# An antibody against the helix and strand edge of acetolactate synthase

How does an antibody hold a surface where greasy side chains, charges and bare backbone lie side by side? That is the problem posed by our target, acetolactate synthase from a Planctomycetota bacterium, possibly just one domain of it. The site comprises a helix, a short loop and the edge of a β-sheet.

Here is the target: MTMMHTITVVLDAQAATIQRLLGVVRRRGFELMRLDVSRTCSDGLFQARLRVRGSRRAETLIRQIANIVEVQQVALIQAASIRAA

And here is the starting antibody Fv: VH: QVQLVQSGGEVKKPGASVKVSCKASGYTSTHIYLSWVRQAPGQGLEWMGWINPQNGRTNYEQKFQGRVTMTTDTSTGTAYMELRSLTSDDTAVYYCARDYNPDPYIYNPNALGVWGQGTTVTVSS VL: DIQLTQSPDSLAVSLGERATINCKSSQSLFNSNIQKNLLAWYQQKPGQPPKLLIYWASNRASGVPDRFSGSGSGTDFTLTISSLQAEDVAVYYCQQFNFSSSTFGGGTKVDIK

Predicted starting complex, target first:
């Protein structure tokens, strides 16, 4: 079953960190549908919100994102099924 | 079940260093963070920092930065905390503790669900 | 820098009666990224390591008796022991946790009256 997932990620604000995050998403077989990234001046962190689509287990994706050294927090906050017509 | 077994108590002189070990037994592949917490005699709990054993990332409480080093040896499943330049104020019981990870969809430094038995470090002349 | 203030410092409660412990934070502990209040409660008996009771302000850890409950949000949090048992004599600590740092409250000693 194909699912839409909304994922929040907090990670270090460095040049390559967003690229590493998106690389994990692609390698795990998920399609990026939306990416919002913001940065606050006070903590040197990116606040990222991703919407991704895929049929593989989200638990594995979340664990692999969490293992990125620049990632301080990751959470799946919403999952919804997508039914093909 | 996971158990954390720490090295034995130590007596140190001011200016020395101490290195406390913490070995996990049982299944541990799902835990993300290991924290070190100390407790001086008759006092409350003081968080020192954490290490992510999967990628080696550390985060130390500001008070201990420059004096503490946290490491892991994945081949033996053992974590270490080294505290340098000891003073009598460092006399305490030192605990290692692992995150309580109740939700596979959330990874954040978390509440401490499994604690070692503690290691007493006494700093005296 | 987040400060946690526990009250009272000590508490004496008759067996079977309710014990209530408060923890106030200098800043909100609600984390919107994960939708949780990042506060935990611990029990510590003499000569033992702390034991986790409550995580995310209101969730009981595995194996914790139903008489322990946590409530509150934002800056004000409460640990309640609905019917105090003899084995509940201990010091109780709240803890805030964040990816950048963590802080414990000063502790509340619970005794039987």
């Amino acid at each position: 079953m194909t699912m839409m997932h909304t994922i929040t990620v907090v990670l270090d604000a460095q040049a390559a960190t967003i690229q590493r995050l998106l690389g994990v998403v692609r390698r795990r077989g998920f399609e990026l549908m939306r990416l919002d990234v913001s940065r606050t001046c006070s903590d040197g962190l990116f606040q990222a919100r991703l919407r991704v689509r895929g049929s593989r287990r989200a638990e594995t994706l979340i664990r692999q994102i969490a293992n990125i050294v620049e990632v301080q927090q990751v959470a799946l906050i919403q999952a919804a099924s997508i039914r093909a017509a | 079940q996971v158990q954390l077994v720490q090295s034995g108590g130590e007596v140190k002189k001011p200016g020395a260093s101490v290195k406390v070990s913490c070995k996990a037994s049982g299944y541990t592949s799902t835990h993300i963070y290991l924290s070190w917490v100390r407790q001086a005699p008759g006092q409350g709990l003081e968080w020192m920092g954490w290490i992510n054993p999967q990628n080696g990332r550390t985060n130390y409480e500001q008070k201990f930065q420059g004096r503490v080093t946290m490491t892991t040896d994945t081949s033996t499943g053992t974590a270490y905390m080294e505290l340098r330049s000891l003073t009598s104020d460092d006399t305490a019981v030192y605990y290692c503790a692992r995150d309580y990870n109740p939700d596979p969809y959330i990874y954040n430094p978390n509440a401490l669900g499994v604690w070692g038995q503690g290691t007493t470090v006494t700093v005296s002349s | 820098d987040i400060q946690l203030t526990q009250s009272p410092d000590s508490l004496a409660v008759s067996l079977g009666e309710r014990a209530t412990i408060n923890c106030k934070s200098s800043q909100s502990l609600f984390n919107s990224n994960i939708q949780k209040n990042l506060l935990a409660w611990y029990q510590q008996k003499p000569g033992q390591p702390p034991k986790l009771l409550i995580y995310w302000a209101s969730n009981r850890a595995s194996g914790v008796p139903d008489r322990f409950s946590g409530s509150g949000s934002g800056t004000d949090f409460t640990l309640t022991i609905s019917s105090l048992q003899a084995e509940d004599v201990a010091v109780y600590y709240c803890q805030q946790f964040n990816f950048s740092s963590s802080t414990f409250g000063g502790g509340t000693k619970v005794d039987i009256k």

All the structures here are models, and every effect on binding is predicted from them, not measured. Numbering runs sequentially along each chain. Antibody residues are labelled heavy or light, and each step is compared with the parent, the best design so far.

At the start, heavy Tyr105 and Tyr107 in CDR-H3 pair backbone to backbone with target Leu76 and Val74, while their rings reach the helix. CDR-H2 lies by the target's loop, and the light chain meets the sheet.

## The strand edge and the light-chain rim

We begin with heavy Asn52→Thr + heavy Arg57→Val + heavy Tyr105→Phe + light Ile34→Leu. It would seem that these changes leave predicted affinity far lower. The model cannot place the variant reliably, so we can only inspect the parent. There, heavy Arg57 forms a salt bridge with target Asp12, which valine cannot do. Heavy Tyr105 rests on target Ala58, Glu59 and Leu76, light Ile34 rests on target Gln73 and Ala75, and heavy Asn52 has no stable contact. The salt bridge is a suspect, but no change is isolated.

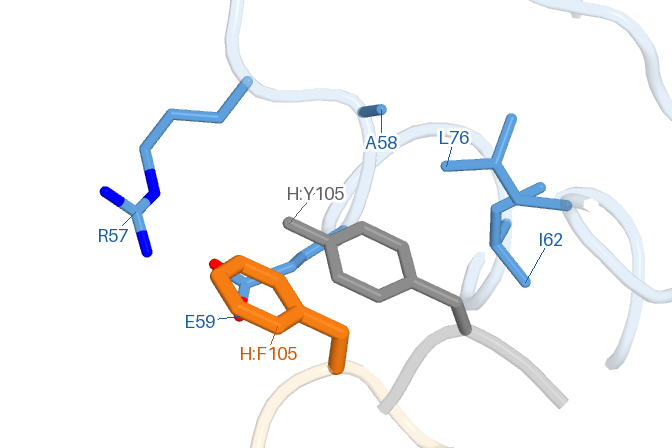
Heavy Tyr105→Phe overlaid on the parent's pose near target Ala58, Glu59, Ile62 and Leu76, with the old side chain gray, the new one orange and target residues blue. Only one of the repeated predictions is pictured each time, with dashes for its possible hydrogen bonds; the discussion ignores those that don't recur across predictions.

Heavy Ile106→Val + light Ile34→Asn is worth a look, because it is predicted to impair binding severely. Again no dependable pose emerges. Both isoleucines cover target Ala75 in the parent. Shortening one and making the other polar may leave that small nonpolar patch poorly covered.

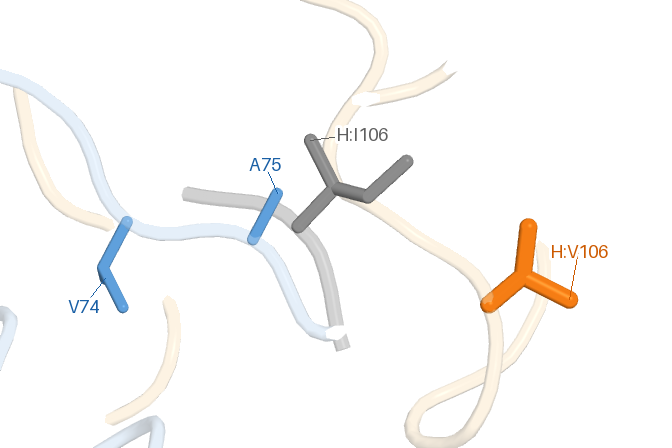
Heavy Ile106→Val overlaid on the parent's pose, beside target Val74 and Ala75.

Following light Asn31→Asp, predicted binding is enhanced. This CDR-L1 asparagine only grazes target Gln73, whereas the aspartate hydrogen-bonds to it, plausibly because a carboxylate is a good acceptor for a glutamine amide. Light Asn33 also gains a bond to that glutamine, though it loses its backbone bond to target Thr8, and heavy Ile106 slips off target Ala75. This variant becomes the parent.

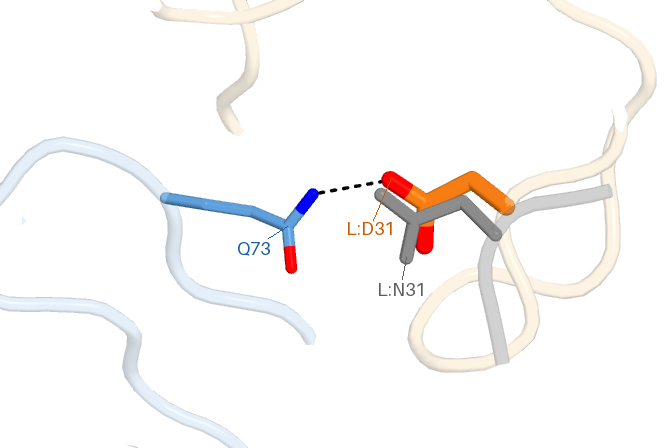
Light Asn31→Asp beside target Gln73.

## The end of the helix

Now take heavy Gln54→Lys + heavy Asn101→Arg. It would seem that the pair leaves predicted affinity far higher. In CDR-H2, heavy Gln54 only brushes target Asn67. The lysine hydrogen-bonds to the backbone of target Ala66, Ile68 and Val71, and lies against Ile68 and Val69. A helix ends in exposed carbonyls, which suit an ammonium group well.

Around it, heavy Tyr33 and Asn52 gain bonds to target Gln72, heavy Asn55 replaces heavy Arg57 in bonding to the backbone of target Val69, and heavy Asn108 loses its bond to target Gln73. Heavy position 101 has no lasting contact before or after. The lysine offers the more visible explanation, but it is not tested alone, and we carry both changes forward.

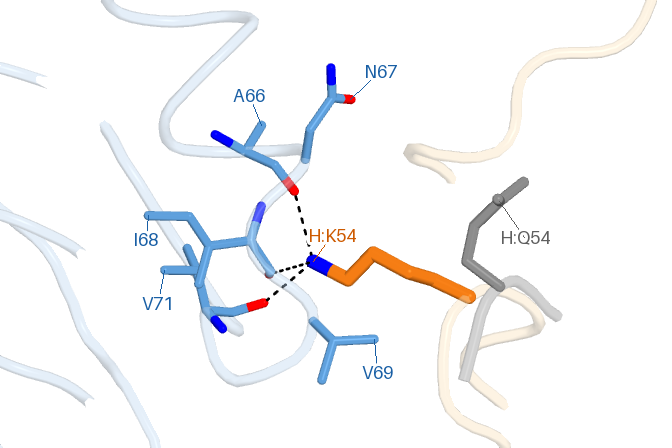
Heavy Gln54→Lys, with the old binder overlaid on the new pose, among target Ala66, Asn67, Ile68, Val69 and Val71.

Heavy His31→Trp + heavy Arg57→Lys + heavy Tyr107→Leu + light Asp31→Trp is worth a look, because it sharply impairs modelled binding. Heavy His31 sits against target Ala66 and Asn67 and bonds to the latter, and tryptophan keeps none of this. Heavy Leu107 retains the backbone pairing and target Ile62, but gives up the tyrosine's contact with Arg63 and Ala66. Heavy Lys57 preserves the salt bridge. Light Trp31 leans on target Gln73, where the aspartate no longer has a stable contact in this parent.

The pose shifts, and hydrogen bonds to target Gln72 and Ala66 are lost. A weaker hold on the helix may be the cost, though the changes cannot be separated.

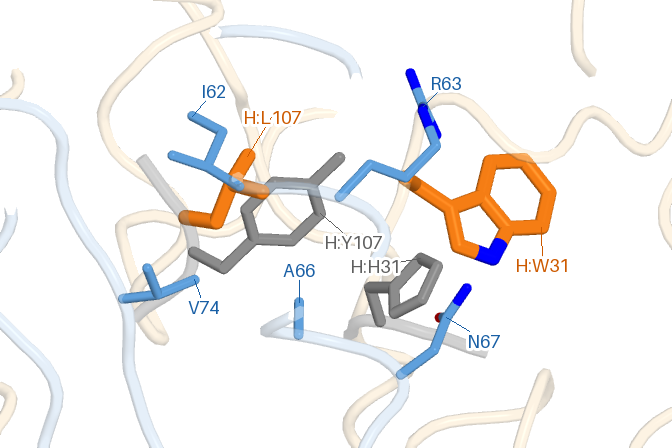
Heavy Tyr107→Leu and heavy His31→Trp, with target Ile62, Arg63, Ala66, Asn67 and Val74.

## CDR-H3 and the neighboring light loops

Following heavy Ile106→Pro, predicted binding is greatly reduced. No credible pose is found. The isoleucine, back on target Ala75 in this parent, sits between the residues that pair with the target's strand. Proline restricts the backbone, so it may distort that pairing as well as disturb the packing.

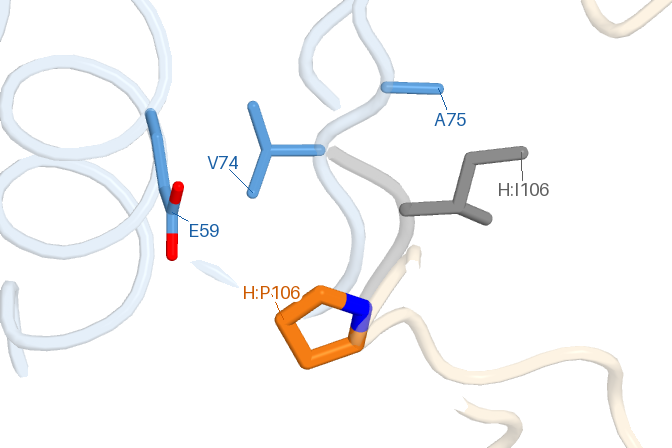
Heavy Ile106→Pro overlaid on the parent's pose, near target Glu59, Val74 and Ala75.

It would seem that light Lys36→Arg leaves predicted affinity about where it was. Neither side chain at this CDR-L1 position engages the target consistently, and the positive charge is conserved. Heavy His31 loses its packing on target Asn67, with little apparent cost. We keep the parent.

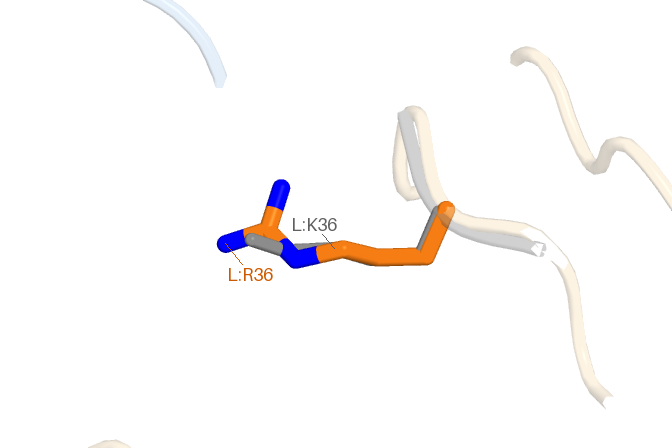
Light Lys36→Arg, with no target residue close enough to be drawn.

Heavy Ile106→Phe + light Asn33→Val is worth a look, because it is expected to impair binding greatly. The model offers no trustworthy pose. In the parent, light Asn33 bonds through its backbone to target Thr8 and through its side chain to Gln47, and valine cannot make the latter bond. A phenyl ring may also be too bulky over target Ala75. Either change could be responsible.

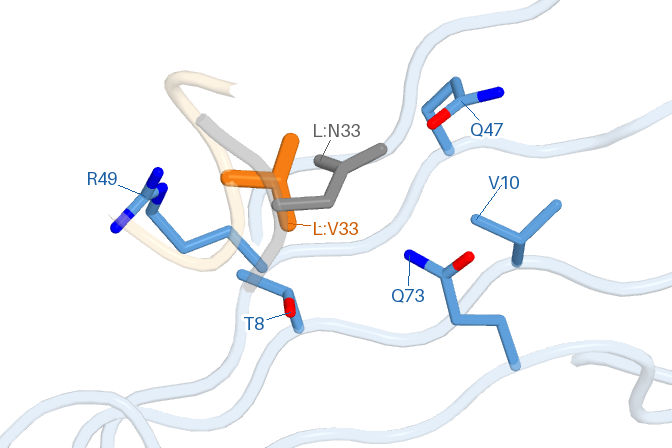
Light Asn33→Val overlaid on the parent's pose, near target Thr8, Val10, Gln47, Arg49 and Gln73.

Following heavy Tyr107→Arg + light Phe99→Lys, computed binding is greatly reduced. The pose is uncertain, but both changes trade a packed ring for a positive charge. Heavy Tyr107 lies on target Ile62, Arg63, Ala66 and Val74, and light Phe99, in CDR-L3, on target Leu45 and Gln72. These surfaces probably offer little compensation for burying a charge.

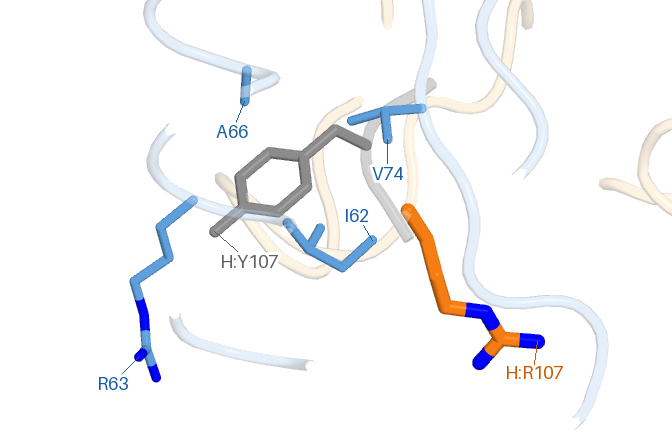
Heavy Tyr107→Arg, with target Ile62, Arg63, Ala66 and Val74.

It would seem that heavy Tyr105→Gly + light Asp31→Thr leaves predicted affinity roughly unchanged. Glycine gives up the ring's packing on target Ala58, Glu59 and Leu76, yet keeps the backbone bond to Leu76. Neither light-chain residue holds a contact. Elsewhere, heavy Thr30 gains a bond to target Asn67, and heavy Asn52 switches from target Gln72 to the backbone of Val69. Backbone may matter more than side chain at heavy 105, although these rearrangements could mask a loss. The parent stays.

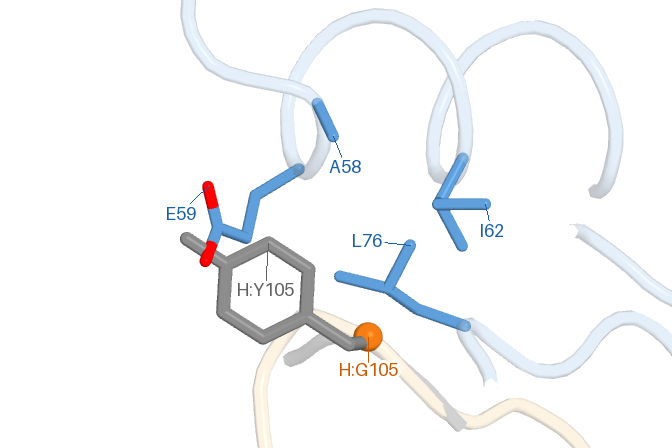
Heavy Tyr105→Gly, with target Ala58, Glu59, Ile62 and Leu76.

Heavy Tyr107→Lys is worth a look, because it drastically impairs predicted binding. The variant has no reliable pose, and this time the position is isolated. The tyrosine spans a largely nonpolar surface between helix and strand. Lysine lacks that broad face and would bring a positive charge close to target Arg63, either of which could explain the result.

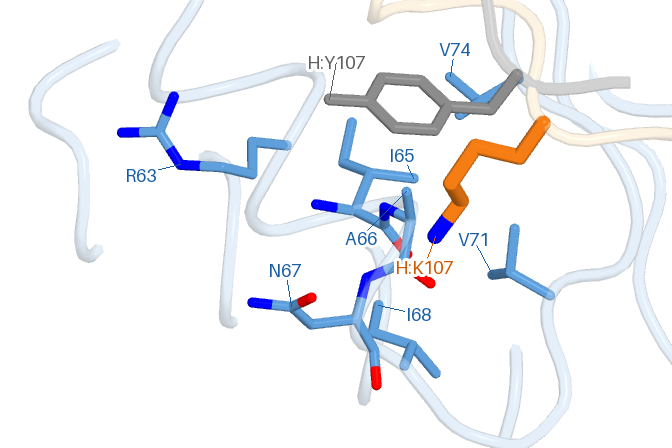
Heavy Tyr107→Lys overlaid on the parent's pose, near target Arg63, Ala66, Asn67 and Val74.

## The face of the sheet

Following heavy Arg57→Gln, predicted binding is greatly reduced. The arginine pairs with target Asp12 and lies against Gln72, while the shorter, neutral glutamine loses the salt bridge and scarcely reaches Gln72. Heavy Tyr33 and Asn52 lose bonds to target Gln72 as well, and heavy Lys54 comes off target Val69. The arginine thus appears to supply a charge and to steady its neighbors.

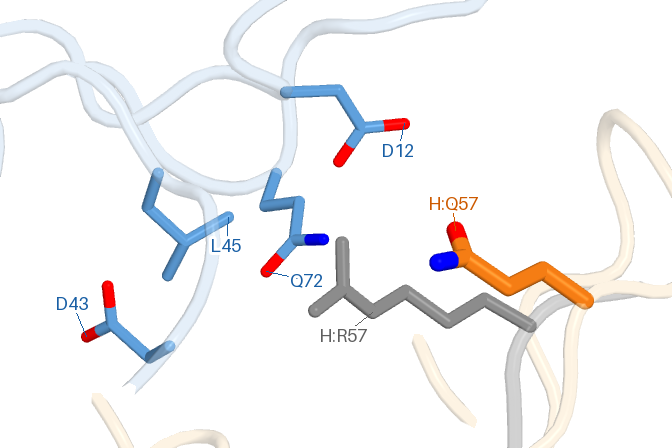
Heavy Arg57→Gln, with target Asp12, Asp43, Leu45 and Gln72.

It would seem that heavy His31→Leu + heavy Arg57→Gln + light Ser32→Glu + light Asn33→Ile leaves predicted affinity far lower. The pose shifts. Heavy Gln57 now hydrogen-bonds to target Asp12, but without charge pairing, and heavy Leu31 loses the histidine's hold on the helix. Light Glu32, like the serine, only skims target Arg49. Light Ile33 trades the bonds to target Thr8 and Gln47 for packing on Gln47 and a backbone bond to Arg49. Since the arginine change is damaging alone, we learn little about the others.

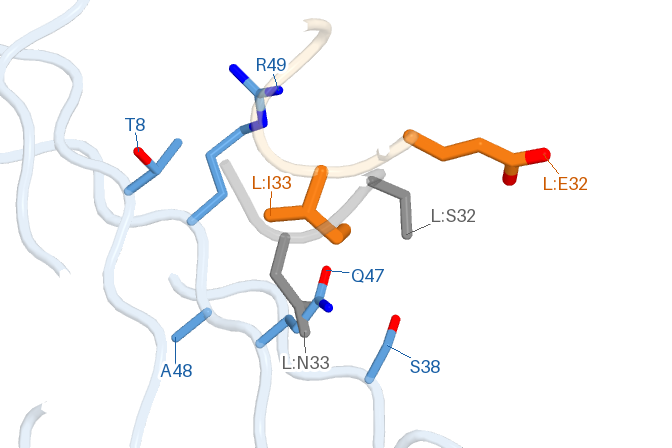
Light Asn33→Ile and light Ser32→Glu, with the old binder overlaid on the new pose, near target Thr8, Gln47 and Arg49.

Heavy Ile32→His + heavy Tyr105→Phe + light Ala57→Gly + light Phe99→Leu is worth a look, because it improves predicted binding. Heavy Phe105 keeps the tyrosine's packing and backbone bond, so the hydroxyl appears dispensable. Light Leu99 settles on target Val10, Gln72 and Gln73, where phenylalanine met Leu45 and Gln72, and may fit the sheet better. Heavy 32 and light 57 have no persistent target contact in either form. No one change can take the credit, and all four enter the new parent.

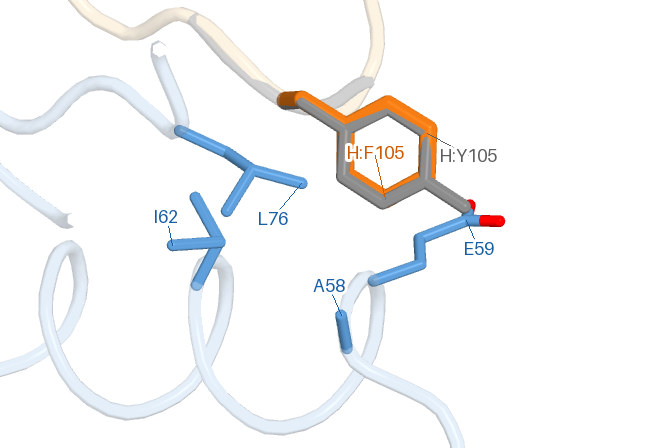
Heavy Tyr105→Phe, with target Ala58, Glu59, Ile62 and Leu76.

## The heavy chain along helix and loop

Following heavy Asn55→His + heavy Tyr107→Val, modelled binding is greatly reduced. The histidine keeps the bond to the backbone of target Val69 and adds packing there. Valine retains target Ala66, Val74 and the backbone pairing, but no longer reaches Ile62 or Arg63. That lost coverage is the likelier cause, suggesting that a small hydrophobic side chain is not enough.

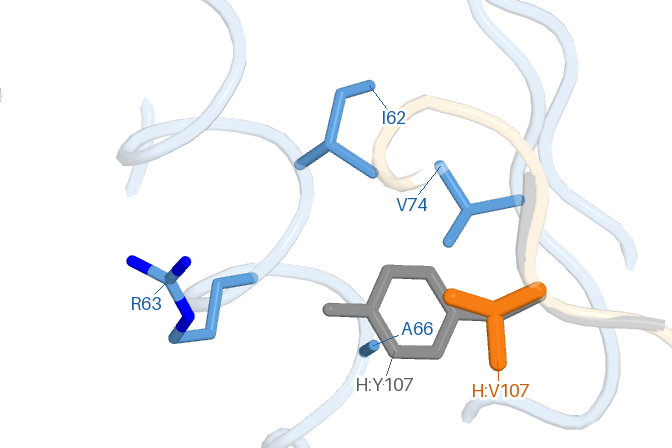
Heavy Tyr107→Val, with target Ile62, Arg63, Ala66 and Val74.

It would seem that heavy Asn52→His + heavy Pro104→Ile + heavy Tyr107→Thr + light Ile34→Leu leaves predicted affinity far lower. The model settles on no convincing pose. In the parent, heavy Asn52 bonds to target Gln72, heavy Pro104 rests on target Glu59, and light Ile34 covers target Gln73 and Ala75. Losing the ring at heavy 107 fits the earlier pattern, but any of these changes may contribute.

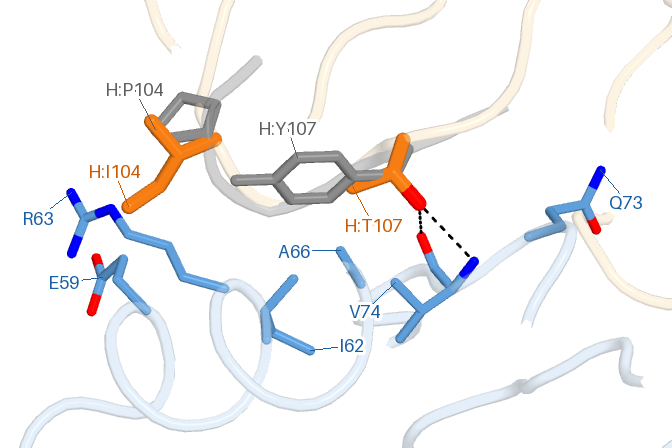
Heavy Tyr107→Thr and heavy Pro104→Ile, near target Glu59, Ile62, Arg63, Ala66, Gln73 and Val74.

Heavy Tyr33→Ala is worth a look, because it impairs predicted binding. This CDR-H1 tyrosine hydrogen-bonds to both the backbone and the side chain of target Gln72. Alanine has neither the reach nor the hydroxyl and makes no stable contact, which probably explains the loss. The parent stands.

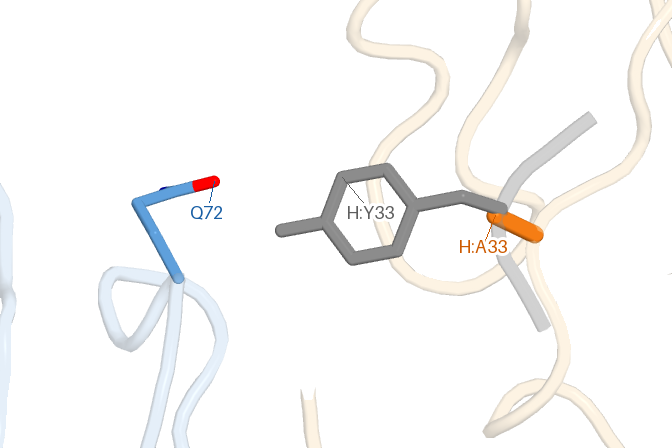
Heavy Tyr33→Ala beside target Gln72.

## The whole interface

The best design carries heavy Ile32→His + Gln54→Lys + Asn101→Arg + Tyr105→Phe and light Asn31→Asp + Ala57→Gly + Phe99→Leu. Its interface is modelled with confidence, and it is predicted to bind far better than the start.

Here is its sequence: VH: QVQLVQSGGEVKKPGASVKVSCKASGYTSTHHYLSWVRQAPGQGLEWMGWINPKNGRTNYEQKFQGRVTMTTDTSTGTAYMELRSLTSDDTAVYYCARDYRPDPFIYNPNALGVWGQGTTVTVSS VL: DIQLTQSPDSLAVSLGERATINCKSSQSLFDSNIQKNLLAWYQQKPGQPPKLLIYWGSNRASGVPDRFSGSGSGTDFTLTISSLQAEDVAVYYCQQFNLSSSTFGGGTKVDIK

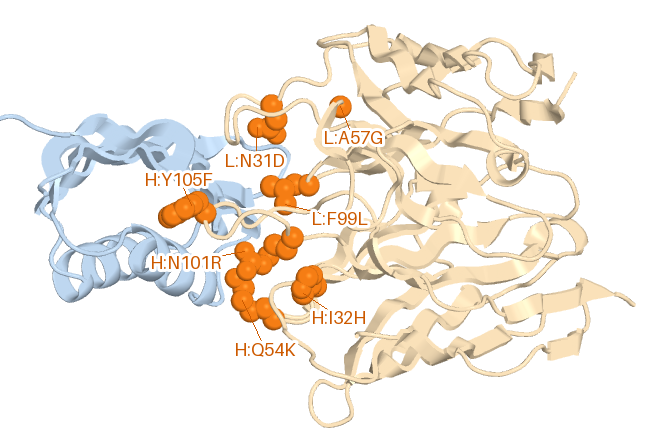
The final complex, with the target pale blue, the binder pale orange and the side chains that differ from the start as orange spheres.

So what does this target want? The predictions favor a CDR-H3 whose backbone pairs with target Val74 and Leu76, with tyrosine at heavy 107 spanning helix and strand, and isoleucines at heavy 106 and light 34 over target Ala75. Heavy 105 is more forgiving.

Around that core, they favor arginine at heavy 57 for target Asp12, and tyrosine at heavy 33 and asparagine at heavy 52 for target Gln72. With less certainty, since these changes come in groups, they favor lysine at heavy 54 for the carbonyls at the helix end, histidine at heavy 31 by target Asn67, asparagine at light 33 for target Gln47, and leucine at light 99 on the sheet.

They disfavor small or positively charged side chains at heavy 107, proline at heavy 106, a neutral residue at heavy 57, and stripping away the hydrogen-bond partners of target Gln72.